User: The target is a CARD domain-containing protein from Cyprinus carpio.

Target sequence: MASTQQSAQEFLGNGHNLLTGSHLNCDPVIEALNQCKFFKTEDLNSIESADITQDKIKIILDLVISKGEEACYKFLKILDKKR

Starting nanobody, numbered sequentially: QVQLVESGGGLVQAGGSLRLSCVVSGSISSSNIMGWYRQAPGKQRELVAAITSGGLTMYVDSVKGRFTISKDNAKKTVYLQMNSLKPEDTADYFCNLLPLSPGSPSVWGQGTQVTVSS

Computed backbone of the complex, before any changes:
């Protein structure tokens, strides 16, 4: 009867190329996540090393997915509030 | 209990258009993401387009400029307008709702078939 729930982590994995191909302004998303103590300095350095927006989004998504389910829900909630 | 019902699929010639609908029944959280996925025979299901409850839309590159996701909150319906259809768009199309509350189950529709003939 029950299909397995799609989780936030699964959504981000499935949607990796949607988000990397979008024209999201990364700066408000990075700022919001940093205010929640989401990123360490090392994480921010990795994001800032990217030359183009698509690479920044890819690094952000990889970091968020690697931090687990709770982090993925926080990311998506921030994305939902930022237009 | 939340249920999703897709409709609007069918057979269409290449270059044609279809509009898919996904009607939500039941109570849904105010914070959620709805997405359209597709699965071609022998392939894995892939996310095609998504819309957040706040209105942000996202698309894979292969459908940008051709597909538009939208919603009508009064009708509790999410749409996928599919223009300039190509044979490679042939697939089962599924609607998904992901509540942005941990512990709340995601929901799948049963799908609607889109067949694009050359």

Reply: All structures and binding changes here come from computational prediction, not laboratory measurement.

User: The first step pairs I33T with S53P. The binder's Ile33, in CDR1, packs against the target's Phe11 and Leu76, while Ser53, in CDR2, hydrogen-bonds to Asp80 through backbone and side chain. What happens?

Reply: Predicted binding is reduced, so the starting design remains the incumbent. No reliable pose emerges. Threonine is less hydrophobic and proline cannot donate hydrogen bonds, so either could be responsible.

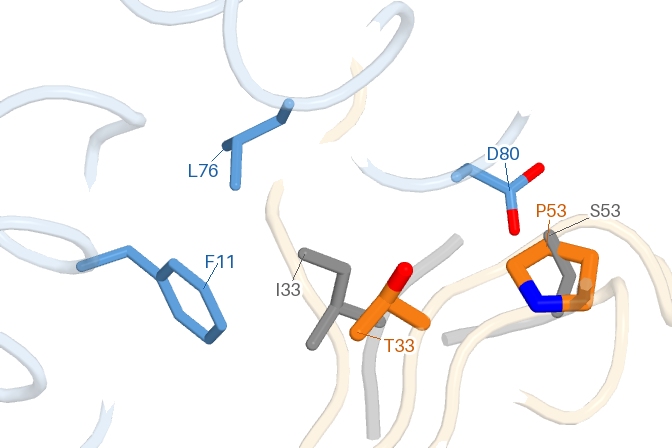
I33T and S53P near target Phe11, Leu76 and Asp80, with old side chains gray, new ones orange and target residues blue. Here and below, any dashes link polar atoms that lie close in one sampled model; the text counts only contacts that most of the models share.

User: What about T52F with L100F? Thr52 hydrogen-bonds to and packs against the target's Asp80, and Leu100, in CDR3, rests on Leu76, Lys77 and Asp80.

Reply: This pair scores above the start and becomes the incumbent. Phe52 covers the target's Leu76, Leu79 and Asp80, and Phe100 keeps the leucine's partners. Fuller hydrophobic packing probably outweighs some lost hydrogen bonds to Asp80 and Gln6, though neither mutation can be credited alone.

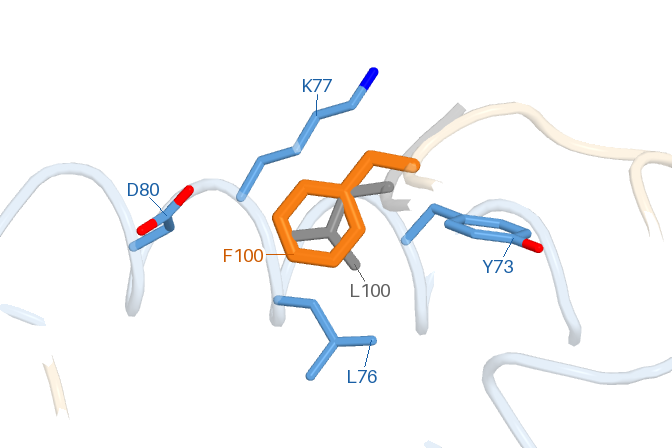
L100F with target Tyr73, Leu76, Lys77 and Asp80.

User: Next is G54N, in CDR2. Gly54 makes a backbone hydrogen bond to the target's Asp80.

Reply: The mutation is predicted to be neutral and is not kept. Asn54 retains that bond and adds others to the backbone of the target's Leu79 and Asp80. The binder's Ser53 trades its side-chain bond for a backbone one, so gains and losses may cancel.

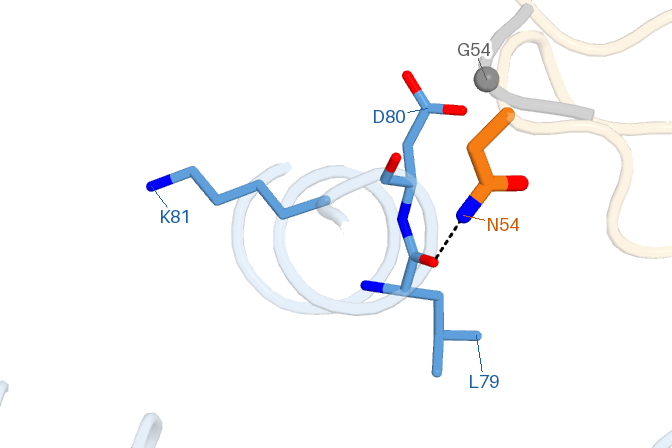
G54N with target Leu79, Asp80 and Lys81.

User: And L56F with F100Y? Leu56, in CDR2, only grazes the target's Leu79 and Arg83, while Phe100 lies against Leu76, Lys77 and Asp80.

Reply: Predicted binding is essentially unchanged, and the incumbent stays. Phe56 packs against the target's Leu19, Leu79 and Arg83, and Tyr100 adds a hydrogen bond to Asp80. Both rings seem to fit, but the added contacts bring no evident benefit.

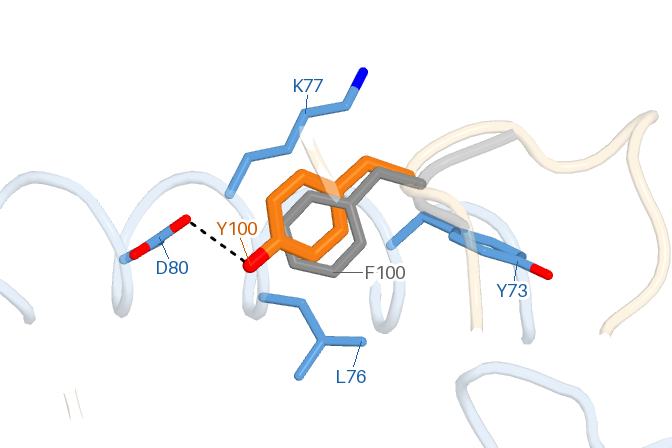
F100Y with target Tyr73, Leu76, Lys77 and Asp80.

User: How do F52Y and S53A fare? Phe52 sits on the target's Leu76, Leu79 and Asp80, and Ser53 hydrogen-bonds to Asp80.

Reply: They are predicted to destabilize the complex severely and are discarded. There is no trustworthy pose to inspect. Tyrosine may push its hydroxyl in among the leucines, while alanine gives up the serine's bond.

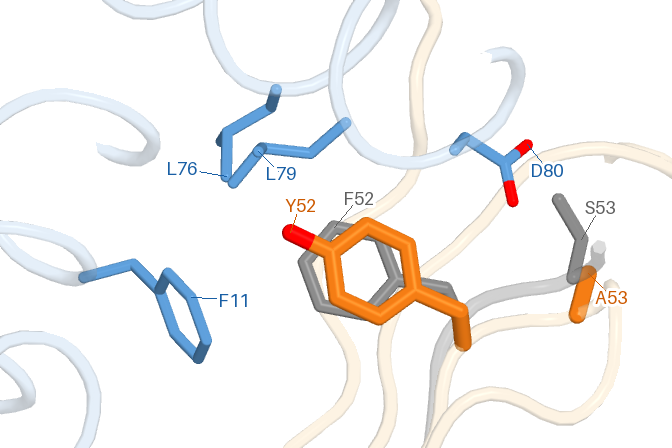
F52Y and S53A with target Phe11, Leu76, Leu79 and Asp80.

User: Now I33V alone, where Ile33 touches the target's Phe11 and Leu76.

Reply: Computed binding goes up, and Val33 joins the incumbent. It keeps the target's Phe11 but lets go of Leu76. Meanwhile the binder's Met58 reaches Phe11, and Tyr37 regains a hydrogen bond to Gln6. A slightly smaller hydrophobic side chain may let its neighbors settle better.

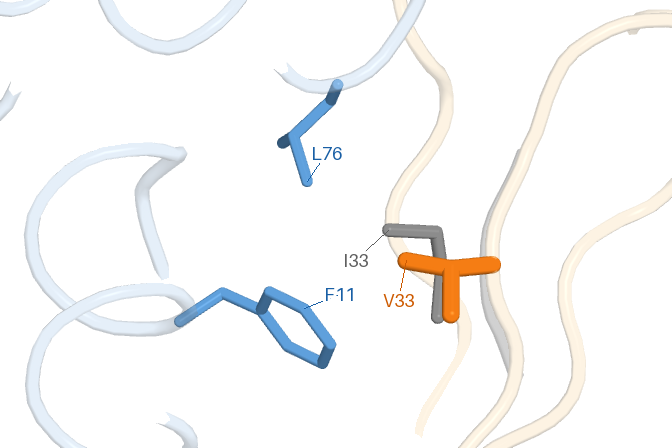
I33V with target Phe11 and Leu76.

User: What do F52R and G54V do? Phe52 covers the target's Leu76, Leu79 and Asp80, and Gly54's backbone bonds to Asp80.

Reply: The variant scores far below the incumbent and is dropped. Its placement is too uncertain to read contacts from. Arginine would bring a charge onto the leucines, and branched valine might strain a loop conformation that glycine permits.

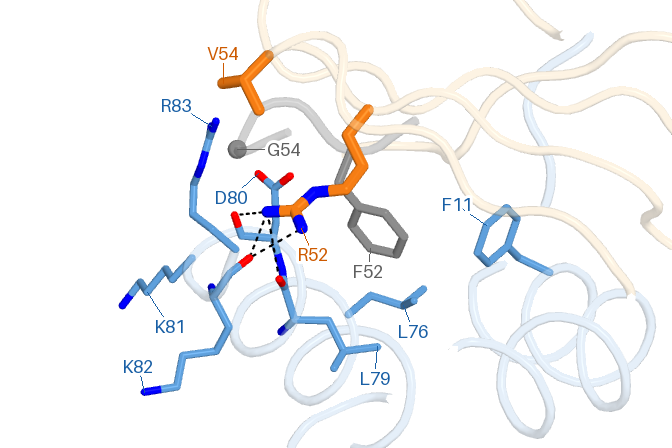
F52R and G54V with target Phe11, Leu76 and Leu79 through Arg83.

User: The next step combines F52V, G55W, Y59F and P99W. Phe52 has those same partners, Gly55 has no stable contact, Tyr59 brushes the target's Leu18, and Pro99 brushes Tyr73.

Reply: Together they are predicted to be neutral, so none is kept. Val52 only skims the target's Leu79, but Trp55 bonds to that residue's backbone and leans on Arg83, perhaps compensating. Phe59 and Trp99 stay peripheral. Evidently a ring at binder position 52 is not indispensable in this combination.

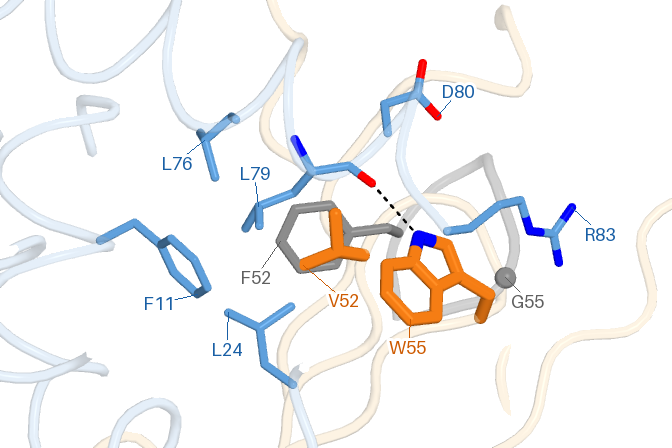
F52V and G55W with target Phe11, Leu24, Leu76, Leu79, Asp80 and Arg83.

User: What about G54N now that Val33 is present? Gly54 still has its backbone bond to the target's Asp80.

Reply: Again predicted binding is about the same, and glycine stays. Asn54 makes its extra bonds to the backbone of the target's Leu79 and Asp80, which may merely replace bonds to water.

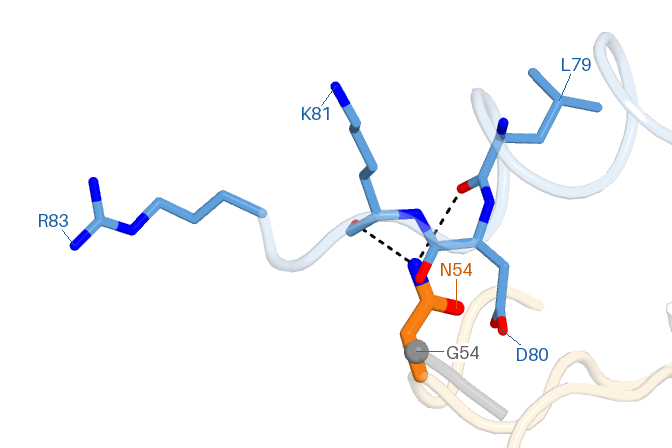
G54N with target Leu79, Asp80, Lys81 and Arg83.

User: Then V33W with L98N. Val33 contacts the target's Phe11, and Leu98, in CDR3, contacts Ser7 and Phe11.

Reply: Computed binding goes down sharply, leaving the incumbent in place. Trp33 spreads over the target's Ala8, Phe11, Tyr73 and Leu76, while Asn98 leaves Phe11 and hardly reaches Ser7. The binder's Tyr37 and Leu47 lose Asn14, and Phe52 loses Leu79. The large ring may wedge the surfaces apart, and losing the leucine could also matter.

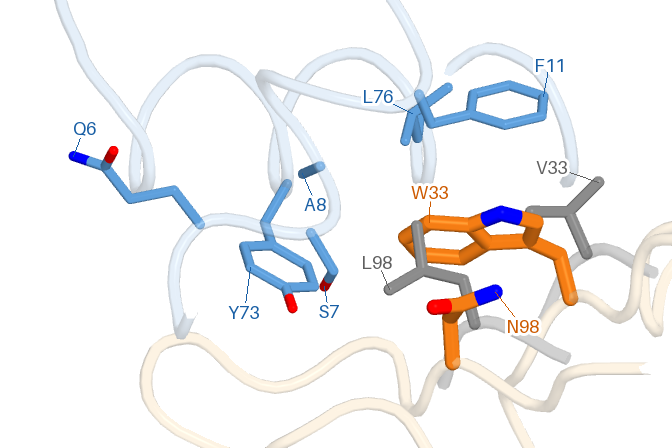
V33W and L98N with target Gln6, Ser7, Ala8, Phe11, Tyr73 and Leu76.

User: And S101L? Ser101, in CDR3, makes only glancing contact with the target's Tyr73.

Reply: It scores level with the incumbent and is not adopted. Leu101 is just as marginal, so it probably buries little surface. The binder's Tyr37 and Asn96 lose hydrogen bonds to the target's Gln6 at no apparent cost.

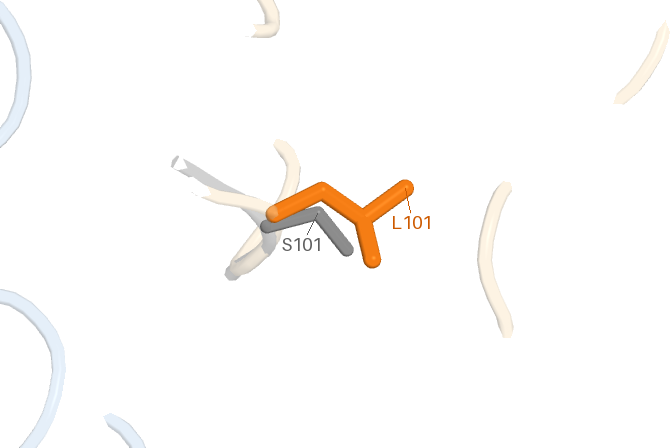
S101L, with no target residue close enough to be drawn.

User: What does G55W do by itself? Gly55, in CDR2, has no consistent partner on the target.

Reply: Predicted binding is unchanged, and the incumbent stands. Trp55 finds no lasting contact either, so its earlier reach to the target's Leu79 and Arg83 seems to depend on the accompanying mutations.

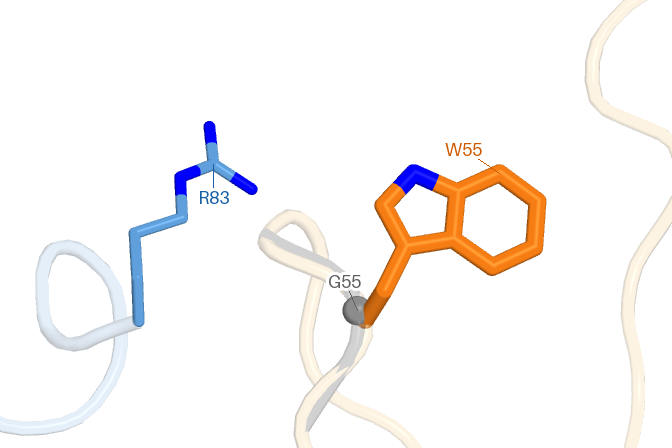
G55W with target Arg83.

User: Next are G54H and M58W, both in CDR2. Gly54 bonds to the target's Asp80, and Met58 packs against Phe11, Leu18 and Leu19.

Reply: The pair is predicted to be strongly deleterious and is rejected. His54 adds bonds to the target's Asp80, and Trp58 keeps methionine's partners and reaches Leu79, while the binder's Tyr37 loses Asn14. These contacts do not explain so large a drop, though a rigid ring may fit less well than flexible methionine.

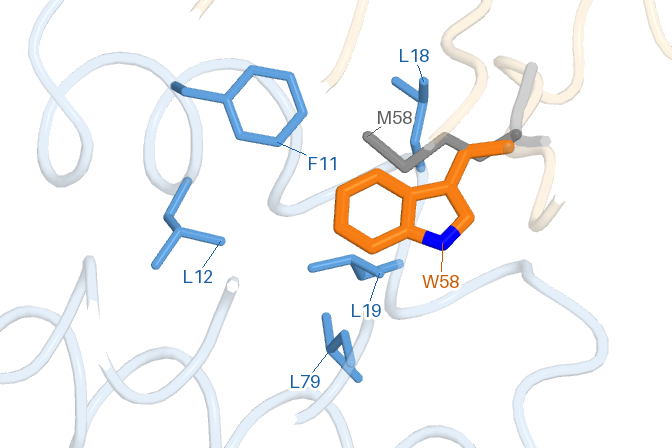
M58W with target Phe11, Leu12, Leu18, Leu19 and Leu79.

User: How about S53E, G54N, L56F and P105S together? Ser53 and Gly54 hydrogen-bond to the target's Asp80, Leu56 grazes Leu79, and Pro105, in CDR3, rests on Gln5.

Reply: They are predicted to stabilize the complex, and all enter the incumbent. Phe56 settles onto the target's Leu19, Ser22 and Leu24, Asn54 bonds to the backbone of Leu79 and Asp80, and Ser105 stays on Gln5. Glu53 keeps a backbone bond to Asp80 but brings a like charge close, normally a liability. G54N and L56F each appeared in neutral steps, so the gain may need the combination or come from the other mutations.

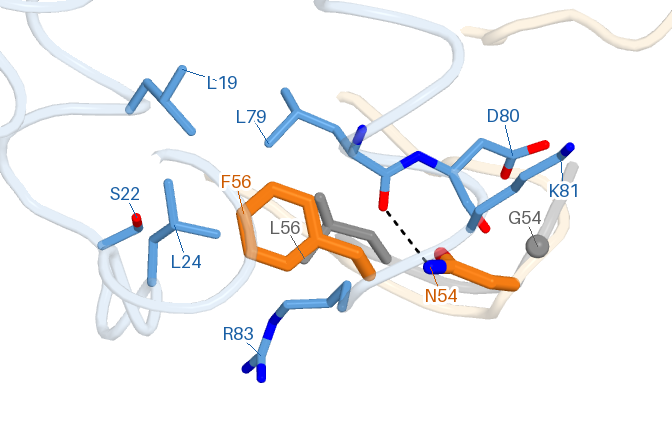
G54N and L56F with target Leu19, Ser22, Leu24, Leu79, Asp80, Lys81 and Arg83.

User: What follows from F56V with S104N? Phe56 lies on the target's Leu19, Ser22 and Leu24, and Ser104, in CDR3, makes a backbone hydrogen bond to Tyr73.

Reply: Predicted binding is greatly reduced, so neither is kept. Val56 has no dependable contact, and Asn104 only brushes the target's Tyr73. Valine is probably too short to reach the leucines, although the CDR3 mutation may share the blame.

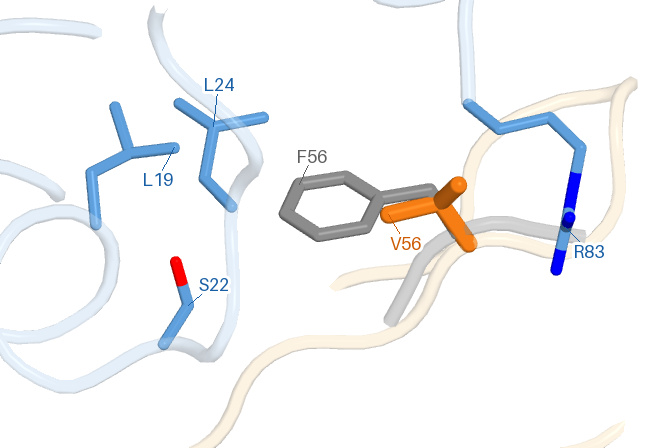
F56V with target Leu19, Ser22, Leu24 and Arg83.

User: And N32F? Asn32, in CDR1, makes no regular contact with the target.

Reply: This mutation is predicted to be beneficial and joins the incumbent. Phe32 also stays clear of the target, and the binder's Ser104 loses its bond to Tyr73, so contacts offer no explanation. An indirect effect on loop shape is possible.

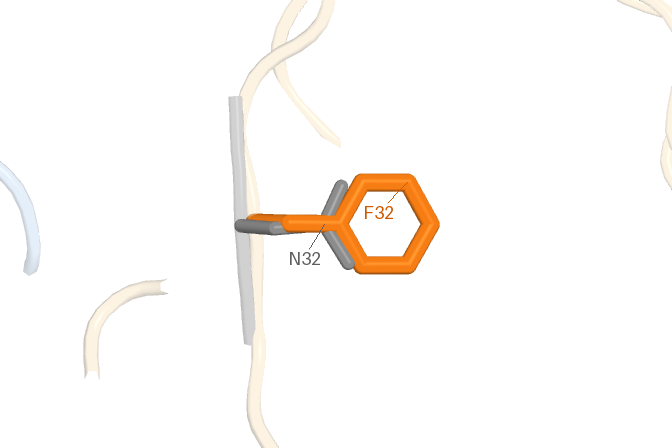
N32F, with no target residue near enough to be drawn.

User: Now L98N with S105F. Leu98 packs against the target's Ser7 and Phe11, and Ser105 hydrogen-bonds to Gln5.

Reply: This scores below the incumbent and is set aside. Asn98 bonds to the target's Ser7 and Glu10 while still touching Phe11, and Phe105 lies on Gln5 and Gln6. CDR3 gains further hydrogen bonds, but the binder's Asn54 loses Lys81 and Phe56 loses Leu24. Polar bonds may be a poor exchange for hydrophobic packing here.

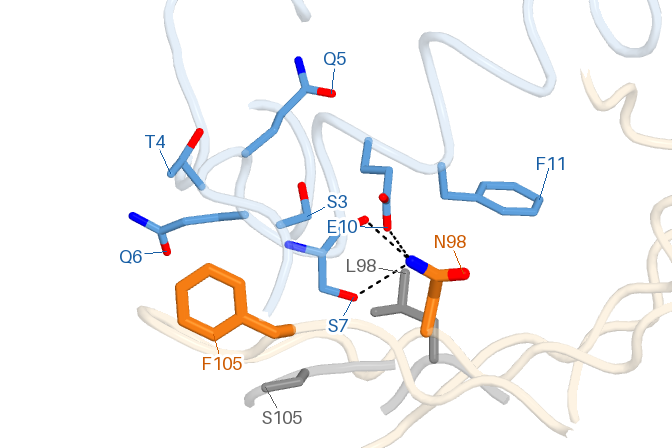
L98N and S105F with target Ser3 through Ser7, Glu10 and Phe11.

User: What about F52D with S104N? Phe52 covers the target's Leu76, Leu79 and Asp80, and Ser104's backbone now bonds to Ser7.

Reply: Computed binding goes down steeply, and the incumbent is retained. No credible pose results. Aspartate would put a negative charge against the target's leucines and beside Asp80, a likely cause, though S104N also appears in the other steep drop involving CDR3 position 104.

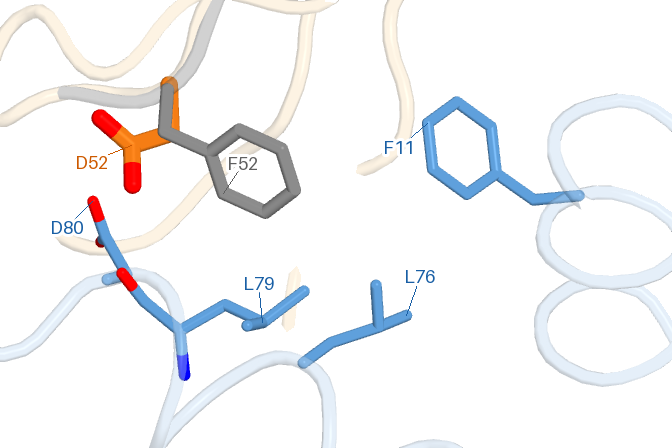
F52D laid onto the earlier design's pose, with target Phe11, Leu76, Leu79 and Asp80.

User: Which design comes out best overall?

Reply: The one carrying N32F, I33V, T52F, S53E, G54N, L56F, L100F and P105S. Its predicted binding is greatly improved over the start, and its interface is modelled with confidence.

Final sequence: QVQLVESGGGLVQAGGSLRLSCVVSGSISSSFVMGWYRQAPGKQRELVAAIFENGFTMYVDSVKGRFTISKDNAKKTVYLQMNSLKPEDTADYFCNLLPFSPGSSSVWGQGTQVTVSS

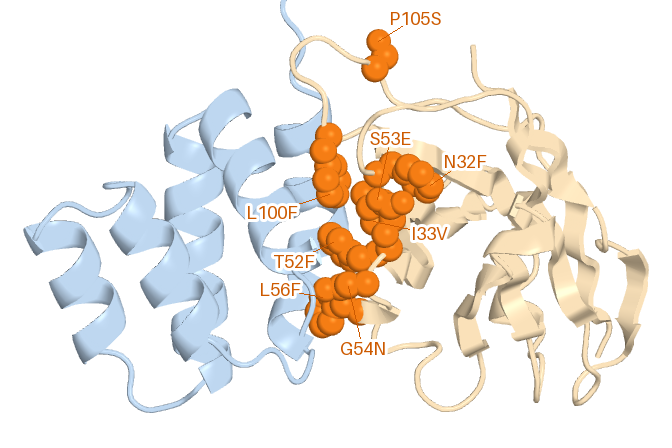
The whole final complex, with the target pale blue, the binder pale orange and side chains that differ from the start as orange spheres.

User: So what does this target want from a binder?

Reply: The predictions favor hydrophobic cover on its helices. The target's Phe11 is surrounded by the binder's Val33, Leu47, Ala50, Met58 and Leu98, with Leu47, Met58 and Val60 also covering Leu18. Modest, nonpolar side chains suit this patch, and valine is preferred to isoleucine at binder position 33.

Aromatic rings suit the neighboring surfaces: the binder's Phe52 on Leu76 and Leu79, Phe100 on Leu76 and Lys77, and Phe56 on Leu19 and Leu24. The target's Asp80 anchors CDR2 through hydrogen bonds from binder positions 53 and 54, so their backbone should stay available. Phe32 is favored for unclear reasons, while positions 55 and 101 tolerate larger residues without benefit.

The predictions argue against charge or tyrosine at binder position 52, tryptophan at 33 or 58, proline at 53, valine or histidine at 54, valine at 56, and asparagine at 98 or 104. Each appears only alongside another mutation, so these warnings are tentative. Extra hydrogen bonds alone are a poor guide to predicted binding.